User: The target is a Helicobacter transport-associated OB type 1 domain-containing protein, or one domain of it: MNKIEGNLVALDSLLEISRLKVVAGDKVFFVLLLEQSLKDFMQKPLTLSFKENNILVAKKIQGAQNVFKSSILKIEEDTLFMRLSLECKEAKGGKIHALVPKNEELRELKEVDWCVLESEIMVIF

The starting nanobody is: EVQLLESGGGLVQPGGSLRLSCAASGRTSSLNGIGWFRQAPGKGREFVATIILILDETYYGDSVKGRFTISRDNSKNTAYLQMNSLRAEDTAVYYCAASSRGIIIPGRPSSYNYWGQGTQVTVSS

Here is the predicted structure of the unmutated complex.
Amino acid sequence: MNKIEGNLVALDSLLEISRLKVVAGDKVFFVLLLEQSLKDFMQKPLTLSFKENNILVAKKIQGAQNVFKSSILKIEEDTLFMRLSLECKEAKGGKIHALVPKNEELRELKEVDWCVLESEIMVIF
Amino acid sequence: EVQLLESGGGLVQPGGSLRLSCAASGRTSSLNGIGWFRQAPGKGREFVATIILILDETYYGDSVKGRFTISRDNSKNTAYLQMNSLRAEDTAVYYCAASSRGIIIPGRPSSYNYWGQGTQVTVSS
Repeated sequence: MNKIEGNLVALDSLLEISRLKVVAGDKVFFVLLLEQSLKDFMQKPLTLSFKENNILVAKKIQGAQNVFKSSILKIEEDTLFMRLSLECKEAKGGKIHALVPKNEELRELKEVDWCVLESEIMVIF
Repeated sequence: EVQLLESGGGLVQPGGSLRLSCAASGRTSSLNGIGWFRQAPGKGREFVATIILILDETYYGDSVKGRFTISRDNSKNTAYLQMNSLRAEDTAVYYCAASSRGIIIPGRPSSYNYWGQGTQVTVSS
């Protein structure tokens, strides 16, 4: 699990759906939740958590939210998958981990784009 | 569907200890948190403790901090509440609660979408 501490800086709610804007250091995350009644948490700290296997990694990602550029720090492999350690100063331990299918193009890169869907982020207040 | 079954309630003297168990069955892989609430006669539900399964992080209500400990087994299917230094005011029906939601506010009952039937804890001389 990847963990990032941030603050709720904006909130847009319609019916049972809320979209959170969260600032963590130099990064901005958007989160979609099936929840309302979050106005009391404006400007409050929160924890973002997301699974290593819910992260898209590519040389370039365009046209999506929650896209970030990071240096590849380490690659660990097994039979089917690569586990990338990506530099992220905002994350616990200074890095995030992405578990992806083996991809030879990623081995040659020093930097990648990574992305987590807004609906795949868990929030704890 | 997830079903929760509490056990371990009973009668205990002031200063004594009890351990409650909550066994989860069904689609337990969808669970993000398991916790405990309690309700004394004529009162509303009070937050006791929660464990965030993915992060292995614990949260406690103010009235029980330092006396109660929430934990879980390695399979994540059973949560435990160790209750030490029990007092008369701890007398209540204790409910196991679980969440599969993308947000957990530990003290908010609406964060939990599965509930057990409750187990009685009575602290009396």

How does it sit?

Advisor: All structures and binding effects here are computed, not measured. Numbering runs sequentially along each chain.

The binder's CDR3 loop forms backbone hydrogen bonds with target strand residues Val123 and Phe125, while its Arg108 makes a salt bridge with target Glu35. CDR2 covers target Met1, Lys3 and Ile124, and CDR1 touches target Met122.

User: What comes of mutating the binder's glycine 102 to leucine and isoleucine 103 to serine?

Advisor: The modelled interaction gets stronger, making this the current lead. Leu102 keeps the backbone bond to target Val123 and adds packing against target Met122. Ser103 trades some hydrophobic contact for a hydrogen bond to target Glu35. Either mutation could be responsible.

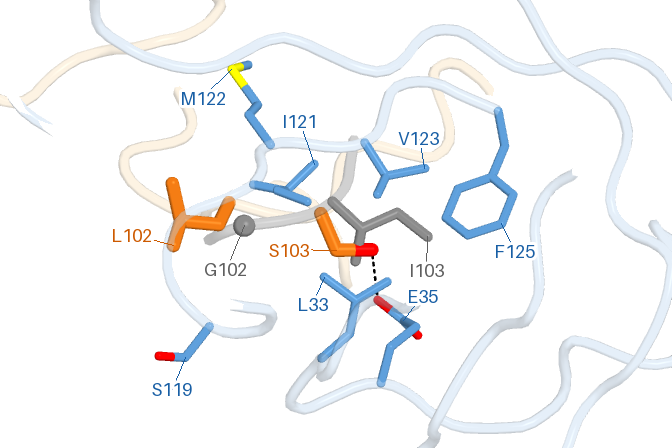
Glycine 102 to leucine and isoleucine 103 to serine near target Met122 and Glu35, with old side chains gray, new ones orange and target residues blue. These views use one predicted model apiece and draw its polar contacts as dashes; the text goes by what most predictions agree on, which may be fewer bonds.

User: And isoleucine 54 to aspartate?

Advisor: This mutant comes out far ahead in the prediction and becomes the current lead. Both side chains rest against target Met1, while contact with target Ile124 shifts from binder Ile104 to Pro106. That hardly explains so large a gain.

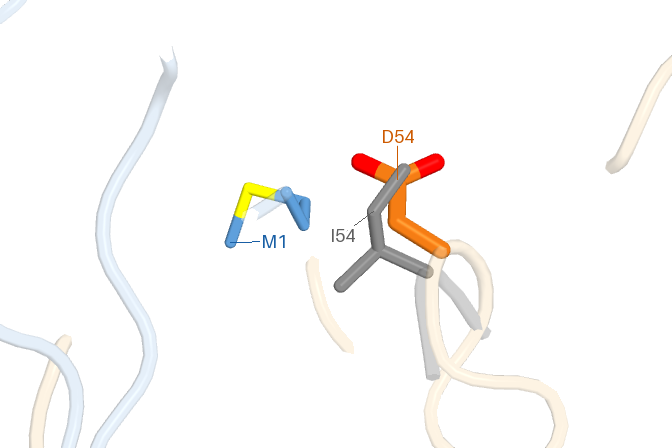
Isoleucine 54 to aspartate beside target Met1.

User: What about glutamate 57 to threonine?

Advisor: The prediction is essentially unchanged, so the current lead stays. In CDR2, a salt bridge to target Lys3 becomes a hydrogen bond, but a negative charge near target Glu5 also disappears. The effects may cancel.

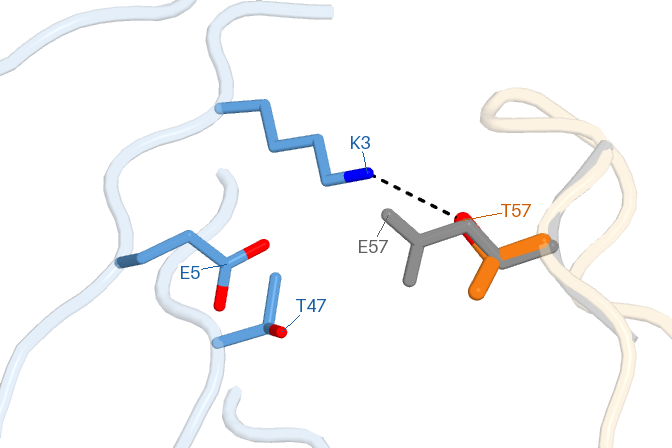
Glutamate 57 to threonine near target Lys3 and Glu5.

User: Asparagine 32 to arginine, with isoleucine 104 to leucine?

Advisor: The pair scores below the current lead. Arg32 still touches target Met122, and Leu104 joins it there while keeping its backbone bonds. The contacts offer no clear cause.

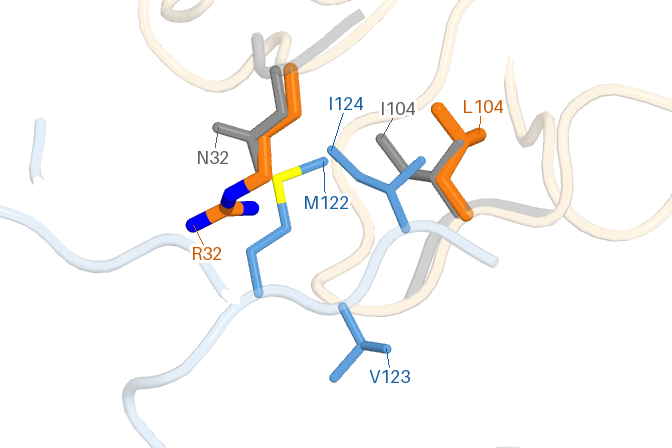
Asparagine 32 to arginine and isoleucine 104 to leucine around target Met122.

User: How about glycine 33 to alanine, glutamate 57 to threonine, tyrosine 59 to threonine and proline 109 to glutamate?

Advisor: Together they are predicted to stabilize the complex, and all four carry forward. Thr57 gives up the salt bridge and only grazes target Lys3, which binder Leu55 now meets. Binder positions 59 and 106 leave target Ile124, while 33 and 109 have no lasting contact before or after. The gain has no obvious source in these contacts.

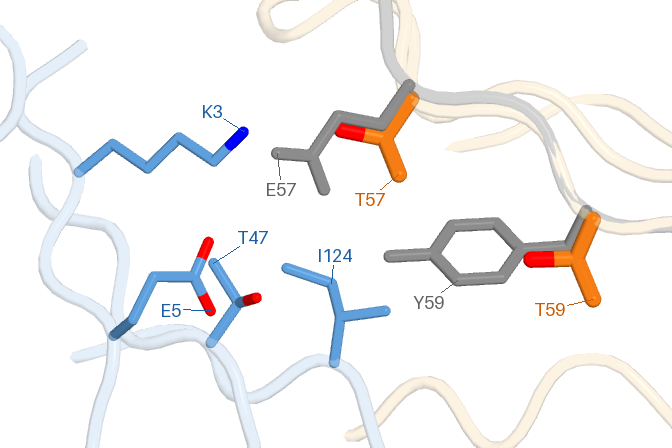
Glutamate 57 and tyrosine 59, each to threonine, near target Lys3 and Ile124.

User: What does threonine 57 to asparagine do?

Advisor: It scores level with the current lead and is not kept. Asn57 hydrogen-bonds to target Lys3, and binder Leu102 reaches target Glu120 and Ile121, showing that extra contacts need not improve a design.

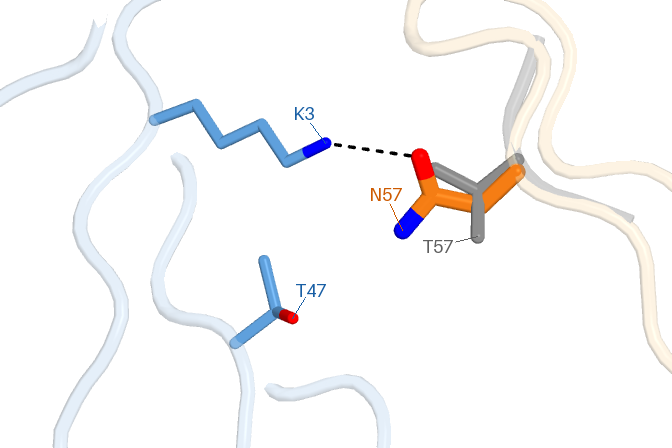
Threonine 57 to asparagine beside target Lys3.

User: And serine 103 to glutamine?

Advisor: The modelled interaction gets much weaker. Gln103 reaches target Gln36, Leu38 and Phe125 but lacks serine's hydrogen bond to target Glu35, which also loses its salt bridge with binder Arg108. The longer side chain probably disrupts this polar network.

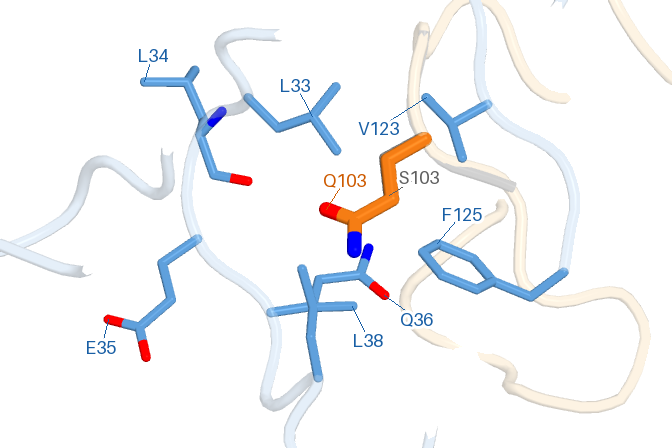
Serine 103 to glutamine among target Leu33, Glu35 and Leu38.

User: Arginine 101 to leucine, plus leucine 102 to tyrosine?

Advisor: This CDR3 pair is computed to be strongly unfavorable. Arg101 forms a salt bridge with target Glu35 and a hydrogen bond to the backbone of target Leu34; leucine's side chain can do neither. Tyr102 adds contact with target Glu120 and Ile121, though its own effect cannot be separated.

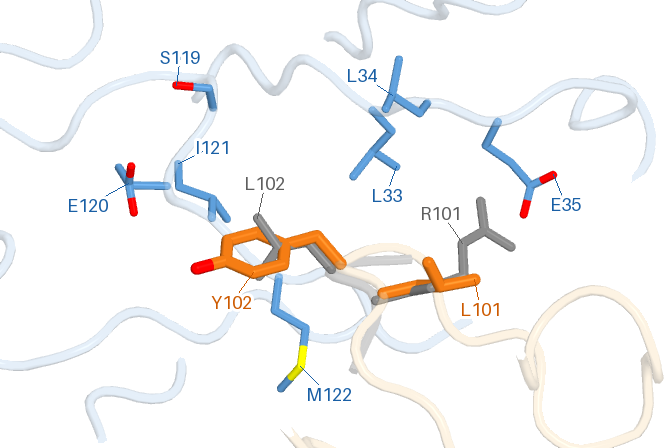
Arginine 101 to leucine and leucine 102 to tyrosine near target Glu35 and Met122.

User: What happens with arginine 108 to proline?

Advisor: It falls far behind in the prediction, with no reliable binding arrangement. Arg108 pairs with target Glu35 and hydrogen-bonds to the backbone of target Gln36 and Ser37. Proline has neither charge nor hydrogen-bond donors, and may also distort CDR3.

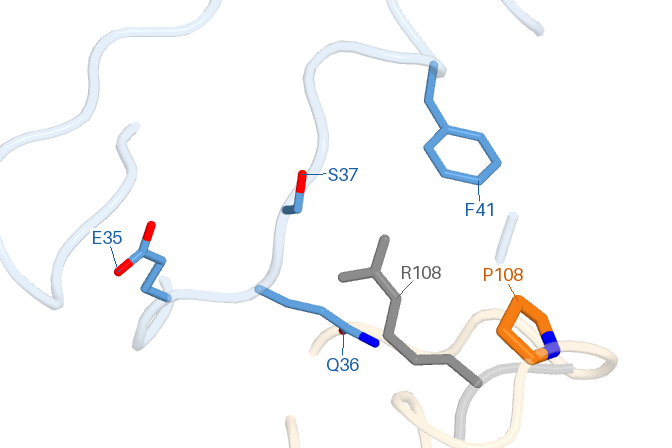
Arginine 108 to proline by target Glu35, Gln36 and Ser37.

User: Serine 103 to threonine, with isoleucine 104 to leucine?

Advisor: These are predicted to destabilize the complex greatly. Thr103 retains a hydroxyl yet loses the hydrogen bond to target Glu35, perhaps because its extra methyl reorients it. Leu104 keeps its backbone bonds and touches target Ile124, but may share the blame.

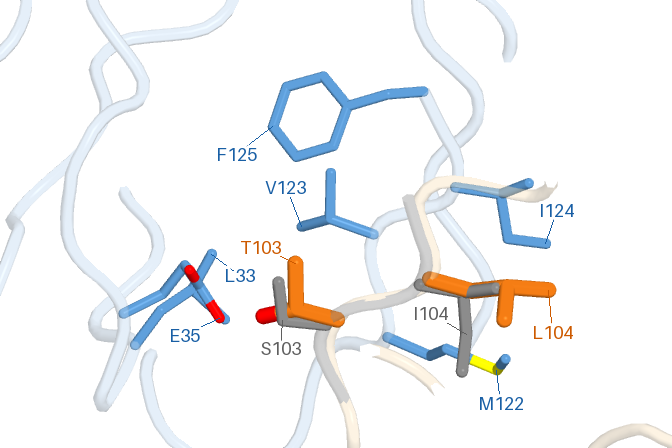
Serine 103 to threonine and isoleucine 104 to leucine near target Glu35 and Ile124.

User: What of isoleucine 52 to valine, aspartate 54 to isoleucine, isoleucine 104 to phenylalanine and arginine 108 to leucine?

Advisor: The mutant scores far below the current lead, and its placement is too uncertain to read contacts. Undoing the favorable Asp54 and removing Arg108's charge opposite target Glu35 are plausible causes.

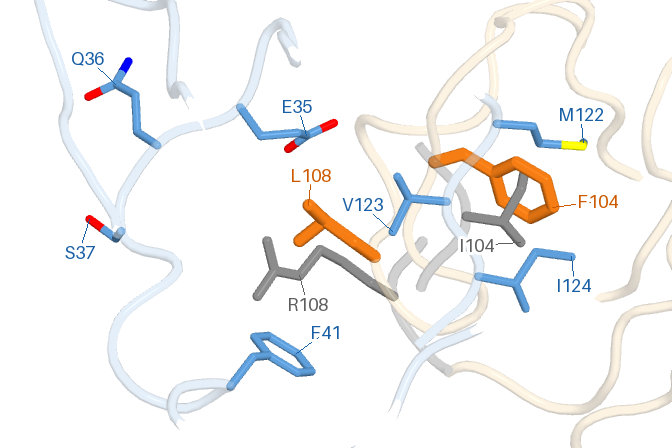
Isoleucine 104 to phenylalanine and arginine 108 to leucine near target Val123 and Glu35.

User: And leucine 102 to phenylalanine?

Advisor: The modelled interaction weakens. Phe102 preserves leucine's contacts with target Met122 and Val123 and extends to target Glu120 and Ile121. The ring may simply fit less comfortably, though the contacts do not show why.

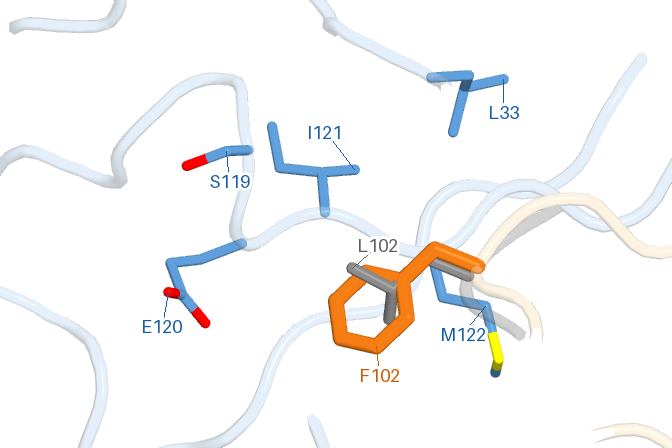
Leucine 102 to phenylalanine against target Glu120, Ile121 and Met122.

User: Isoleucine 104 to valine, with isoleucine 105 to glycine?

Advisor: The prediction puts this far behind. Val104 holds the backbone bonds, but where Ile105 lies against target Glu35, Phe41 and Phe125, glycine only brushes the last. Binder Arg101 and Ser103 also lose contacts, suggesting a loosened loop.

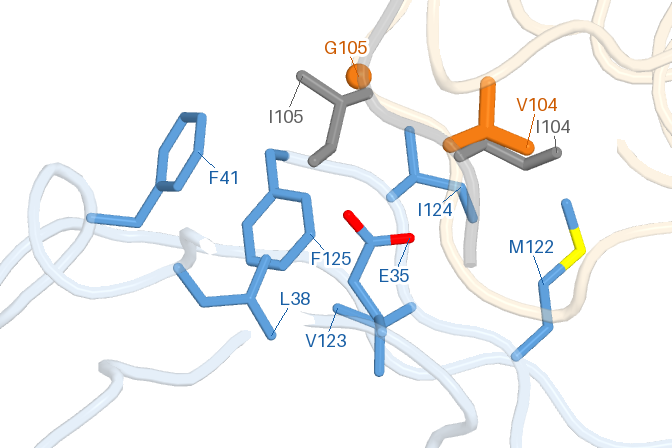
Isoleucine 104 to valine and isoleucine 105 to glycine near target Phe41 and Phe125.

User: How do asparagine 32 to isoleucine, aspartate 54 to arginine, isoleucine 104 to leucine and arginine 108 to proline fare?

Advisor: They are computed to be highly unfavorable, leaving no trustworthy model of the interface. Pro108, which removes a salt bridge to target Glu35, has that effect alone, so little can be learned about the others.

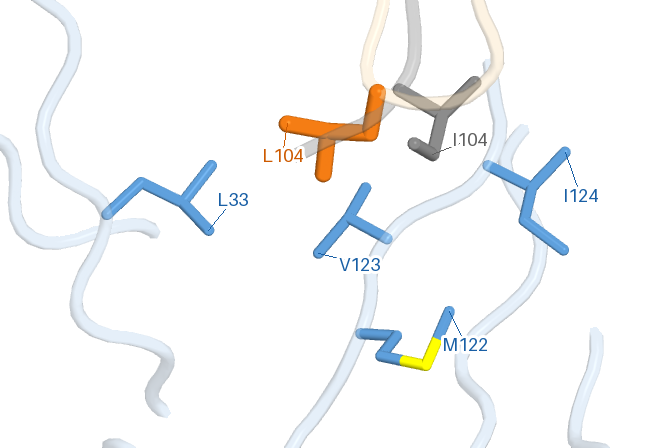
Isoleucine 104 to leucine beside target Met122, Val123 and Ile124.

User: Isoleucine 52 to leucine, leucine 55 to arginine, serine 103 to threonine and arginine 108 to glutamate?

Advisor: This set scores far below the current lead and cannot be placed with confidence. In the lead's arrangement, Arg55 would face target Lys3 and Glu108 would face target Glu35, so charge repulsion may contribute.

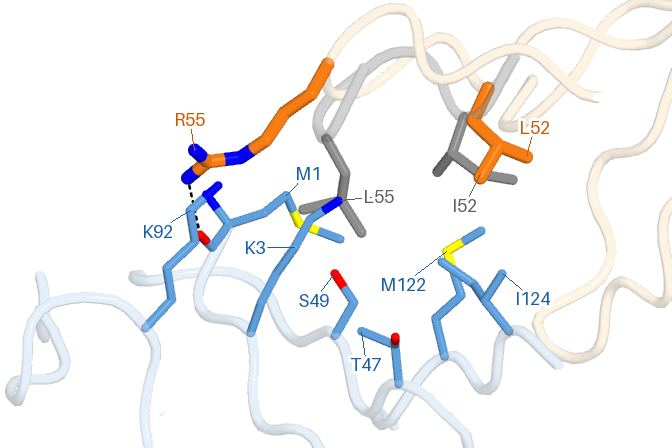
Isoleucine 52 to leucine and leucine 55 to arginine near target Ile124 and Lys3.

User: What about asparagine 32 to histidine, threonine 57 to leucine, leucine 102 to phenylalanine and arginine 108 to tyrosine?

Advisor: A large destabilization is predicted. His32 and Phe102 still meet target Met122, and Leu57 makes only glancing contact. Tyr108 leans on target Phe41 in place of arginine's polar bonds, while binder Arg101 and Ser103 lose hydrogen bonds. Aromatic packing seems a poor substitute for that network.

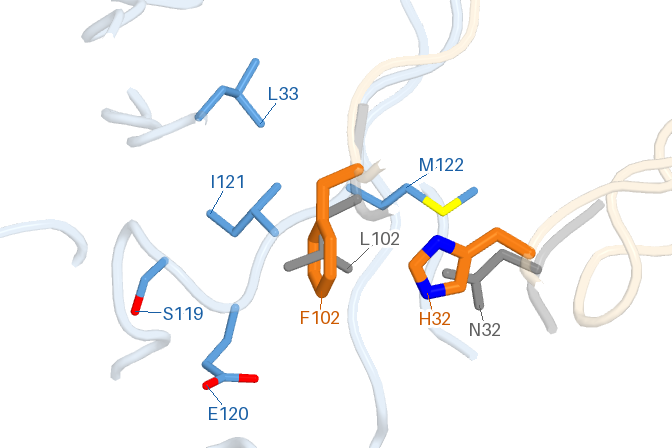
Asparagine 32 to histidine and leucine 102 to phenylalanine around target Glu120 and Met122.

User: And isoleucine 52 to phenylalanine, with threonine 57 to serine?

Advisor: They come out behind in the prediction. Phe52 stays against target Ile124, Ser57 drifts off target Lys3, and binder Ile105 loses touch with target Glu35. The larger ring may shift how the binder sits.

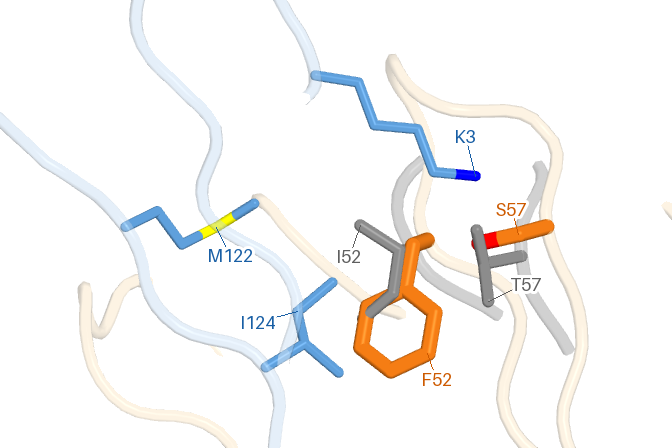
Isoleucine 52 to phenylalanine and threonine 57 to serine near target Ile124 and Lys3.

User: Which design is best overall?

Advisor: The current lead, carrying Ala33, Asp54, Thr57, Thr59, Leu102, Ser103 and Glu109, comes out far ahead of the start in the prediction, with a confidently modelled interface.

Its sequence is: EVQLLESGGGLVQPGGSLRLSCAASGRTSSLNAIGWFRQAPGKGREFVATIILDLDTTTYGDSVKGRFTISRDNSKNTAYLQMNSLRAEDTAVYYCAASSRLSIIPGRESSYNYWGQGTQVTVSS

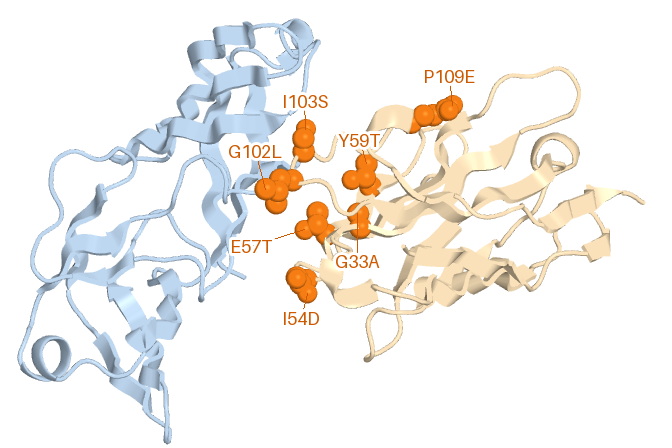
The final complex, with the target pale blue, the binder pale orange and mutated side chains as orange spheres.

User: What does this target want from a binder?

Advisor: The predictions favor a CDR3 whose backbone at 102 and 104 pairs with target Val123 and Phe125, and whose Arg101, small polar Ser103 and Arg108 surround target Glu35. They favor aliphatic packing alongside: Leu102 on target Met122, Ile105 on target Phe41 and Phe125, and Ile52 on target Ile124. Beside target Met1, aspartate is much preferred to isoleucine at binder position 54, while position 57 tolerates several polar residues.

They argue against replacing the binder's Arg108, enlarging Ser103, putting an aromatic ring at 102 or stripping the side chain from 105. Every mutant altering Ile104 also falls behind, though always alongside other mutations.